Editing a minibinder against a zinc/iron-chelating domain-containing protein

A tyrosine flanked by glycines marks the loop at one side of this binding site, with helices and short strands supplying the rest. The target is a zinc/iron-chelating domain-containing protein from Desulfobacterales, possibly a single domain of it. All structures and binding effects described here were predicted, and none was measured.

Target sequence: MTYDTLELSEVFQCKKCGNCCKGYGGTFIAAEDITAISNYIKADPRNFVTDYCQMSGGKPILRQGGNGYCLFWNGLCLIHPVKPRMCREWPFIKAVMVDIDNWSEMASVCPGINNDIPISPLKECLGKVMSKQSDR

Starting binder, 82 residues: PLTLEEFVEYLERYYMENGGNVEALLRELDALARERGVSSEEAERYKRRIEAAYEAREDNDVDQKLIYIMLEKFVELIAEAQ

Predicted structure:
């Protein structure tokens, strides 16, 4: 095993299972997400928040339907090619660098997370990914 | 006693209306865990990890998903104990 060159696809591949499309907290939407999603679904970005979002703590999140799922979930994510930053960055979150055991916790609900990676190469891979996110 | 679904709905409303108060929520869950006979070690493990994740989230909203997952698992642990 060449854990010094661990590829991103070896630690995570989205299985499109929908587990993260339902539940508490919702999906926060940034200006770039509005533009990309609006272009993809052929909607006017000036109306996106009104038409597709709800407010959480003063910030827009994608509206959830009566079944508790993101409005774009219908057995698959209808906007998967342009999914929001929050969905694209999962599971690469700061809390995993604080406590690597959080990787296993997330893996228990996300089948795309590879929980068979030794801790040292996993931390190295996550550190590289997280340093790129901090350049935002 | 709250069902898991009712508790999840409560969490969502709580965060939306109050901006989150995970310390108060964890006190309530800890009391429920004790009432249901959940081991002190396991309950304390969840509590410490949720608190740490909450403190780490201050500059990244994506971390909220992990907090939610751990809260839901803590509730499931309590529900399964009874």
């Amino acid at each position: 095993m060449t854990y010094d060159t661990l590829e991103l696809s070896e630690v995570f591949q989205c299985k499109k299972c929908g587990n993260c499309c339902k539940g508490y907290g919702g999906t926060f939407i940034a200006a770039e997400d509005i533009t990309a999603i609006s272009n993809y679904i052929k909607a006017d970005p000036r109306n996106f928040v009104t038409d597709y979002c709800q407010m959480s703590g003063g910030k827009p999140i994608l509206r959830q339907g009566g079944n508790g799922y993101c409005l774009f979930w219908n057995g698959l994510c209808l906007i998967h090619p342009v999914k929001p930053r929050m969905c694209r960055e999962w599971p690469f979150i700061k809390a995993v660098m604080v406590d690597i055991d959080n990787w296993s916790e997330m893996a228990s609900v996300c089948p795309g997370i590879n929980n068979d990676i030794p801790i040292s190469p996993l931390k190295e891979c996550l550190g590289k990914v997280m340093s790129k996110q901090s350049d935002r | 006693p709250l069902t898991l679904e009712e508790f999840v709905e409560y969490l969502e409303r709580y965060y939306m209306e109050n901006g989150g108060n995970v310390e108060a929520l964890l006190r309530e869950l800890d009391a429920l865990a004790r009432e249901r006979g959940v081991s002190s070690e396991e309950a304390e493990r969840y509590k410490r990890r949720i608190e740490a994740a909450y403190e780490a989230r201050e500059d990244n909203d994506v971390d909220q998903k992990l907090i939610y997952i751990m809260l839901e698992k803590f509730v499931e642990l309590i529900a399964e104990a009874q």

At the start, the binder's first and fourth helices met that tyrosine, the target's Y24. The fourth helix also lay against the target's M86, W90, I93 and V109, while the third faced its acidic D99 and E105. Each design was made from the running best, initially this starting binder, and compared with it. Edits always refer to the binder.

The first design, N60R/I69L, was disfavored by the calculation. The binder's I69 had rested against the target's W90 and V109, while loop residue N60 only grazed the target's R85. Leucine branches differently from isoleucine and may have fitted less well, but no reliable pose emerged to show which edit mattered.

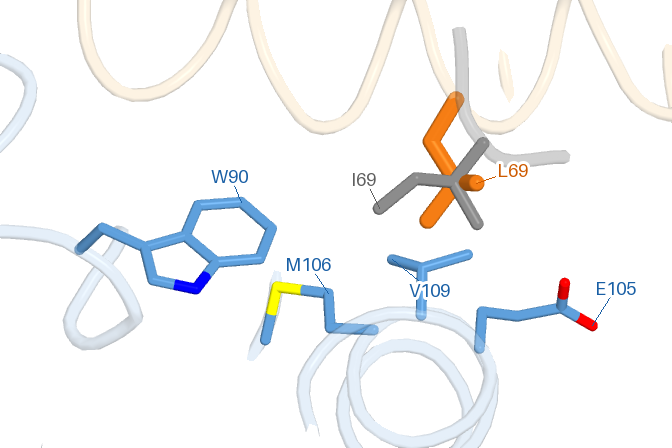
I69L beside the target's W90, E105, M106 and V109, with the old side chain in gray, the new one in orange and target residues in blue. Dashes in these pictures mark polar contacts in a single prediction; the description keeps to bonds found in a majority of the models.

With Y14T/L66N, computed binding went down and the binder's placement became uncertain. Y14 had no steady partner, whereas L66, on the fourth helix, had nestled among the target's I93, N102, E105 and M106. Putting a polar amide against the greasy isoleucine and methionine was the likelier cost.

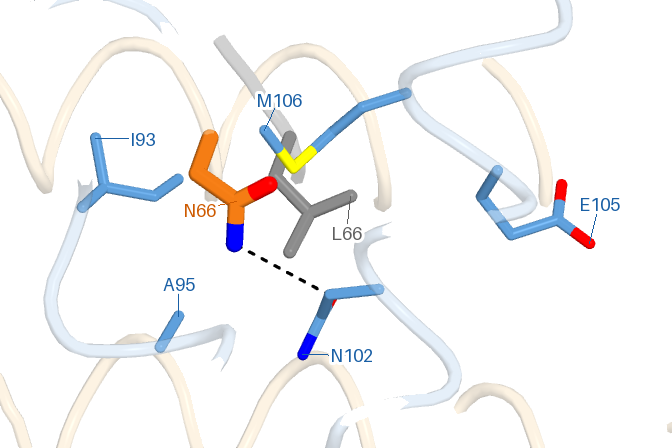
L66N with the target's I93, A95, N102, E105 and M106.

E12W/R49N/Q64R/K73Y was expected to be a weaker binder. R49, on the third helix, had formed salt bridges with the target's D99 and E105, and K73 had hydrogen-bonded to its S108. Removing positive charge beside this acidic surface plausibly hurt, although the other edits disturbed contacts with the target's Y24 and F28, and the new pose was unreliable.

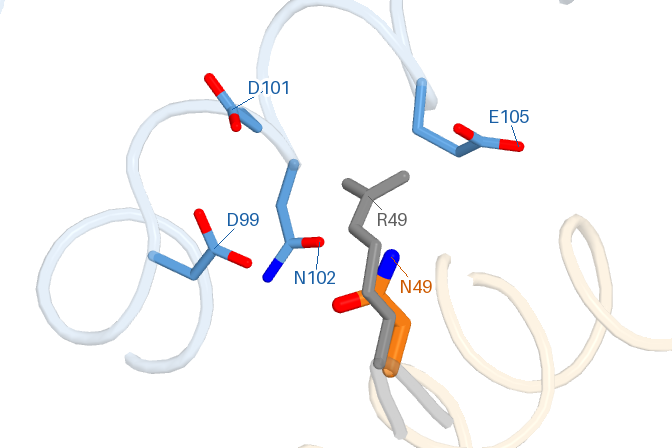
R49N, laid onto the earlier design's pose, with the target's D99, D101, N102 and E105.

For N60F/L66Q/Y68F/I69N, computed binding fell sharply, and no dependable pose was found. L66 and I69 both became amides, which probably deprived the target's I93, M106, W90 and V109 of their hydrophobic partners. The two new phenylalanines could not be judged separately.

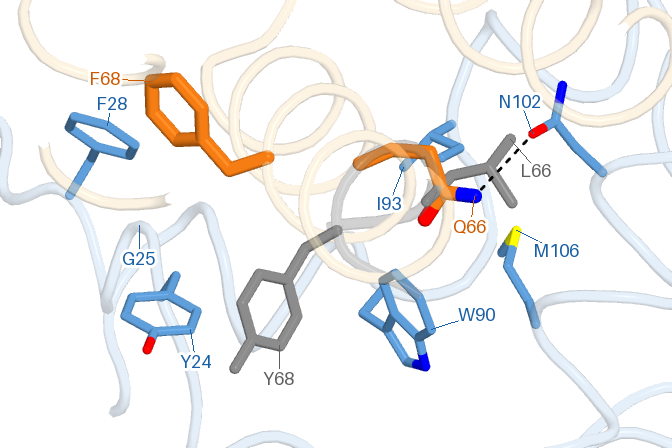
L66Q/Y68F with the target's Y24, F28, W90, I93 and M106.

The calculation disfavored Y46E/Q64K and could not place it with confidence. The binder's Y46 had lain at the edge of the target's E105, and its Q64 against the target's F28. A glutamate near E105 might have been repelled, but that remained conjecture. After these designs, the starting binder was still the running best.

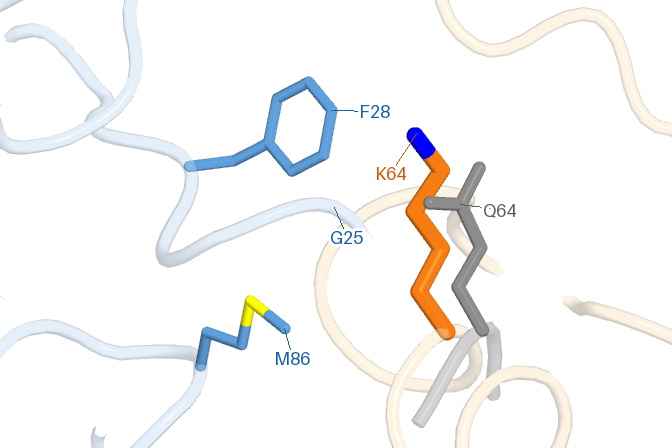
Q64K with the target's G25, F28 and M86.

L11D/M16F left computed binding about level and was not kept. On the first helix, position 11 lost its contact with the target's Y24, which the binder's E72 now touched. F16 exchanged methionine's contact with the target's S56 for F28 and G57, so gains and losses may have cancelled.

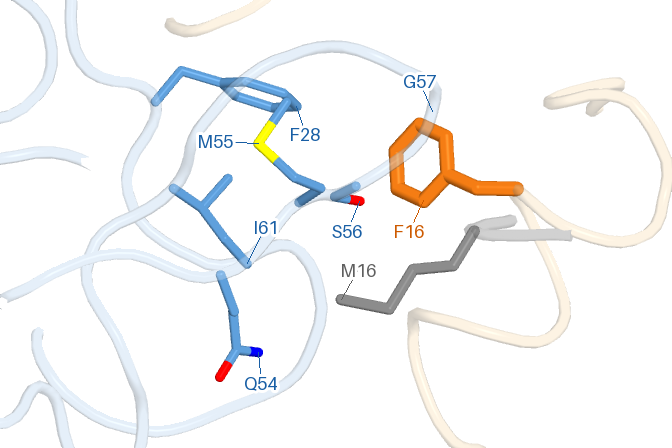
M16F with the target's F28, S56, G57 and I61.

Y68I/E72K was favored by the calculation and became the running best. On the fourth helix, the smaller I68 still lay against the target's Y24, and K72 brushed that ring where glutamate had made no steady contact. The binder's Q64 gained a hydrogen bond to the backbone of the target's G25, and M16 gained one to S56, though I69 slipped off W90. Replacing the bulky tyrosine perhaps let the target's loop settle closer, but neither edit was tested alone.

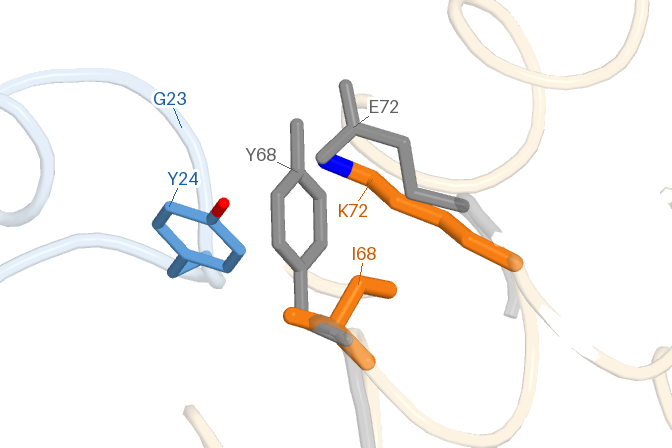
Y68I/E72K with the target's G23 and Y24.

Computed binding went down with R49M/A56L/V62I/K73E, which was dropped. I62 retained valine's partners, the target's M86, E89 and I93, and L56 gained contact with its K94 and A95. However, M49 lost the salt bridges to the target's D99 and E105, and E73 lost both a salt bridge to E105 and the hydrogen bond to S108. The missing charge pairs apparently outweighed the added packing.

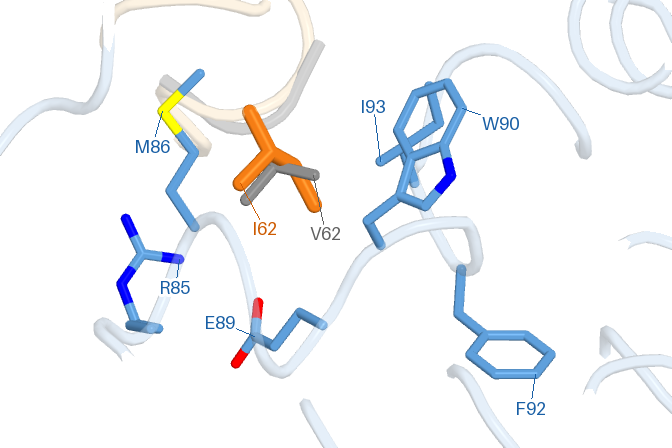
V62I with the target's M86, E89, W90 and I93.

Y15H/M16Y made no clear difference to predicted binding and was set aside. Position 15 stayed peripheral, while Y16 gave up methionine's contacts with the target's G25, S56 and Q64. That these losses cost so little suggested that position 16 was not an anchor.

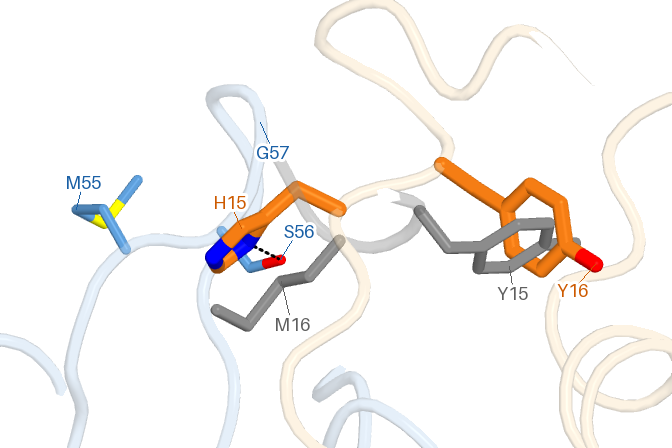
Y15H/M16Y with the target's M55, S56 and G57, the old binder laid onto the new pose.

The calculation neither favored nor disfavored M16N/G19S/Q64H/K65M, so the running best stood. N16 hydrogen-bonded to the backbone of the target's G25, while H64 lost glutamine's bonds to that loop. M65 touched the target's C20, Y24, M86 and W90 just as lysine had, suggesting that a long carbon chain did much of the work there.

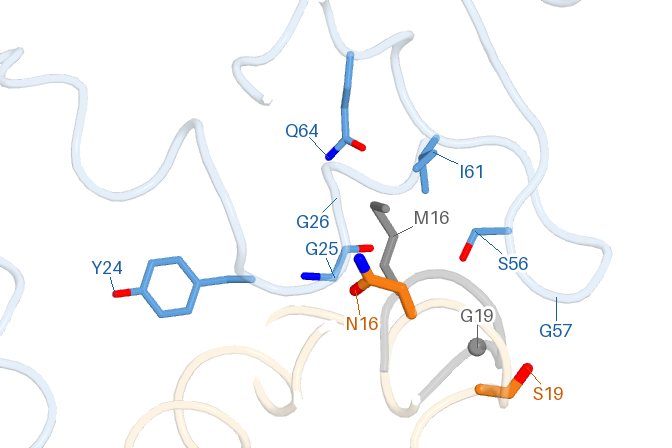
M16N/G19S with the target's G25, G26, S56 and G57.

Q64G/I69V was expected to bind about as well as the running best and was not adopted. G64 shed the hydrogen bonds to the target's G25 and G26 and the contact with F28, so these seemed dispensable. V69, which branches close to the backbone as isoleucine does, stayed on the target's V109 and traded Y24 for E105.

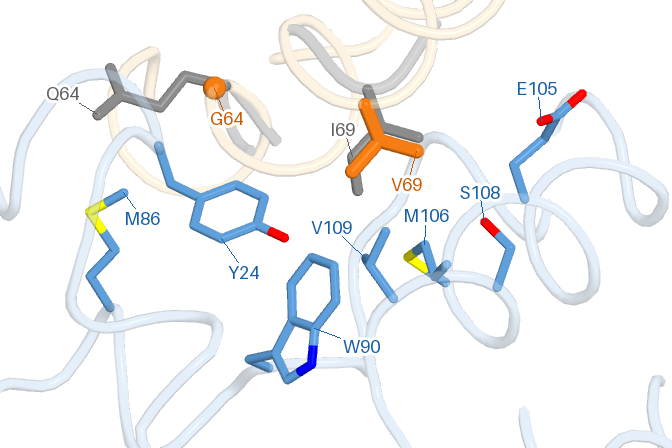
Q64G/I69V with the target's Y24, W90, E105 and V109.

I68R/I69F was strongly disfavored and yielded no trustworthy pose. Both isoleucines had lain against the target's Y24, with I69 also touching V109. A long charged chain and a rigid ring may have been too much for this snug stretch, and neither was retained.

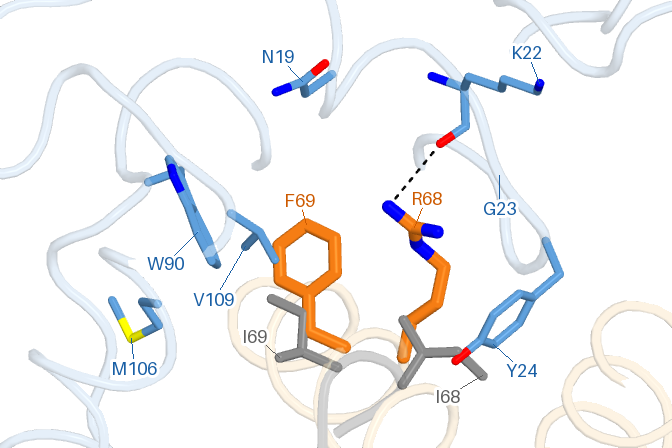
I68R/I69F with the target's G23, Y24, W90 and V109.

With G20R/D61E, computed binding went up, giving a new running best. The binder's loop glycine had made no steady contact, but R20 reached the target's F28 and hydrogen-bonded to S56 and the G25 backbone. Arginine suits such a spot, being able to lie against a ring while donating hydrogen bonds. E61 preserved aspartate's contact with F28 and salt bridge to the target's K59, and the binder's E12 gained bonds to the Y24 and G25 backbone. R20 was the more obvious contributor, though it was never isolated.

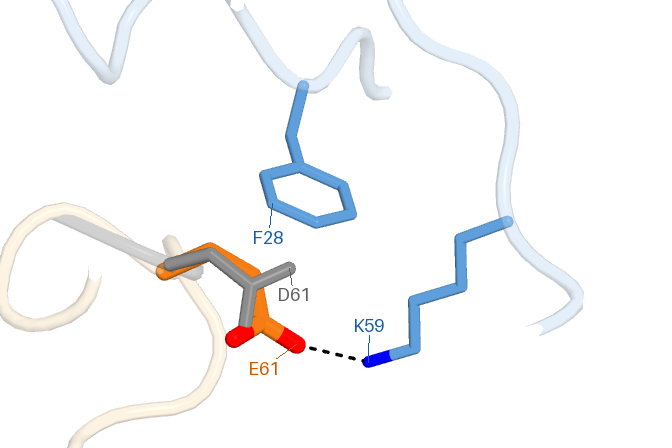
D61E with the target's F28 and K59.

N60R/I69Y was predicted to bind more weakly and was discarded. R60 made a salt bridge with the target's E89. Y69 left the target's W90 and hydrogen-bonded to S108, while the binder's K73 lost its bonds to S108 and E105. The ring seemed to displace a useful neighbor, although N60R, now present in two disfavored designs, could have shared the blame.

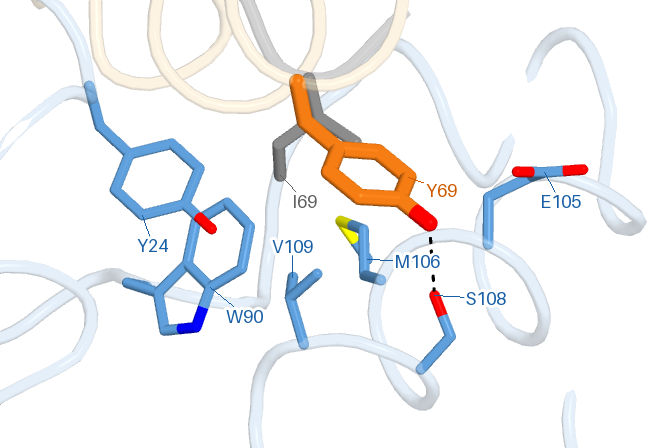
I69Y with the target's Y24, W90, E105, S108 and V109.

The calculation disfavored E12D/M16L/E58V/L66M, leaving the running best in place. M66 touched more of the target than leucine had, adding A95, E105 and M106. Yet the shorter D12 lost the hydrogen bonds to the target's Y24 and G25 backbone, L16 lost the bond to S56, and V58 no longer reached K94. The binder's R20 also let go of G25, so a looser hold on the loop may explain the decline.

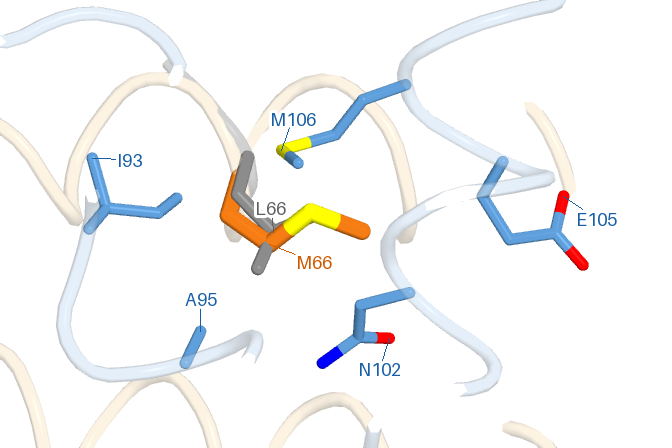
L66M with the target's I93, A95, N102, E105 and M106.

R49K/V62T/D63V/K65R was expected to be a stronger binder and became the running best. K49 kept the positive charge, pairing with the target's D99 and D101, while the binder's R45 gained salt bridges to D101 and E105. T62, shaped like valine but bearing a hydroxyl, stayed on the target's M86 and I93 and hydrogen-bonded to E89. R65 added the target's C87 to lysine's partners, and V63 only skimmed I93 and A95. The binder's E9 also paired with the target's K22. Better polar pairing around a preserved core was a plausible cause, with no single edit identifiable as responsible.

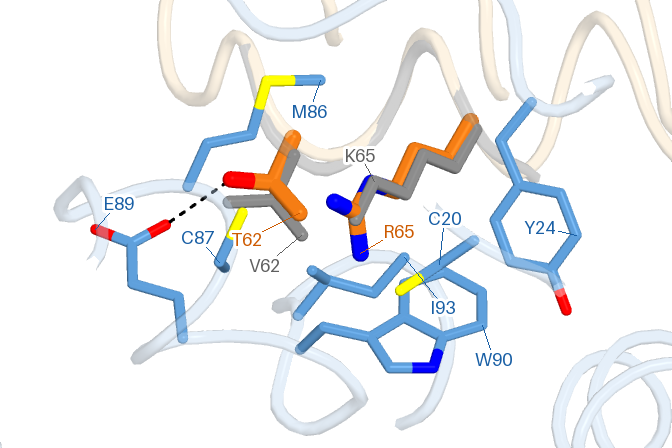
V62T/K65R with the target's Y24, M86, C87, E89, W90 and I93.

The best design overall carried G20R/R49K/D61E/V62T/D63V/K65R/Y68I/E72K. It had a confidently modelled interface and was strongly favored over the start by the calculation.

Final binder: PLTLEEFVEYLERYYMENGRNVEALLRELDALARERGVSSEEAERYKRKIEAAYEAREDNETVQRLIIIMLKKFVELIAEAQ

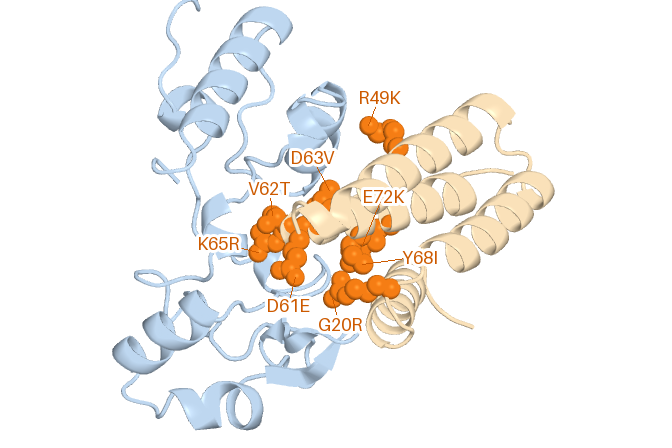
The final complex, with the target in pale blue, the binder in pale orange and side chains that differ from the start as orange spheres.

For this target, the predictions favor an interface carried by the binder's fourth helix: leucine at 66 against the target's I93 and M106, isoleucine at 68 against Y24, and isoleucine or valine at 69 against V109. Position 65 suits a long side chain across the target's M86 and W90, and threonine at 62 can combine packing with a bond to E89.

Around that core, the predictions favor positive residues at binder positions 45, 49 and 73, facing the target's D99, D101 and E105, and an acid at 61 facing K59. Glutamate at 12 and arginine at 20 offer hydrogen bonds to the target's glycine-rich loop, while positions 16 and 64 appear more forgiving. Since every edit came in combination, the cautions are inferences: avoid amides at 66 and 69, aromatic rings at 69, and loss of positive charge at 49 and 73.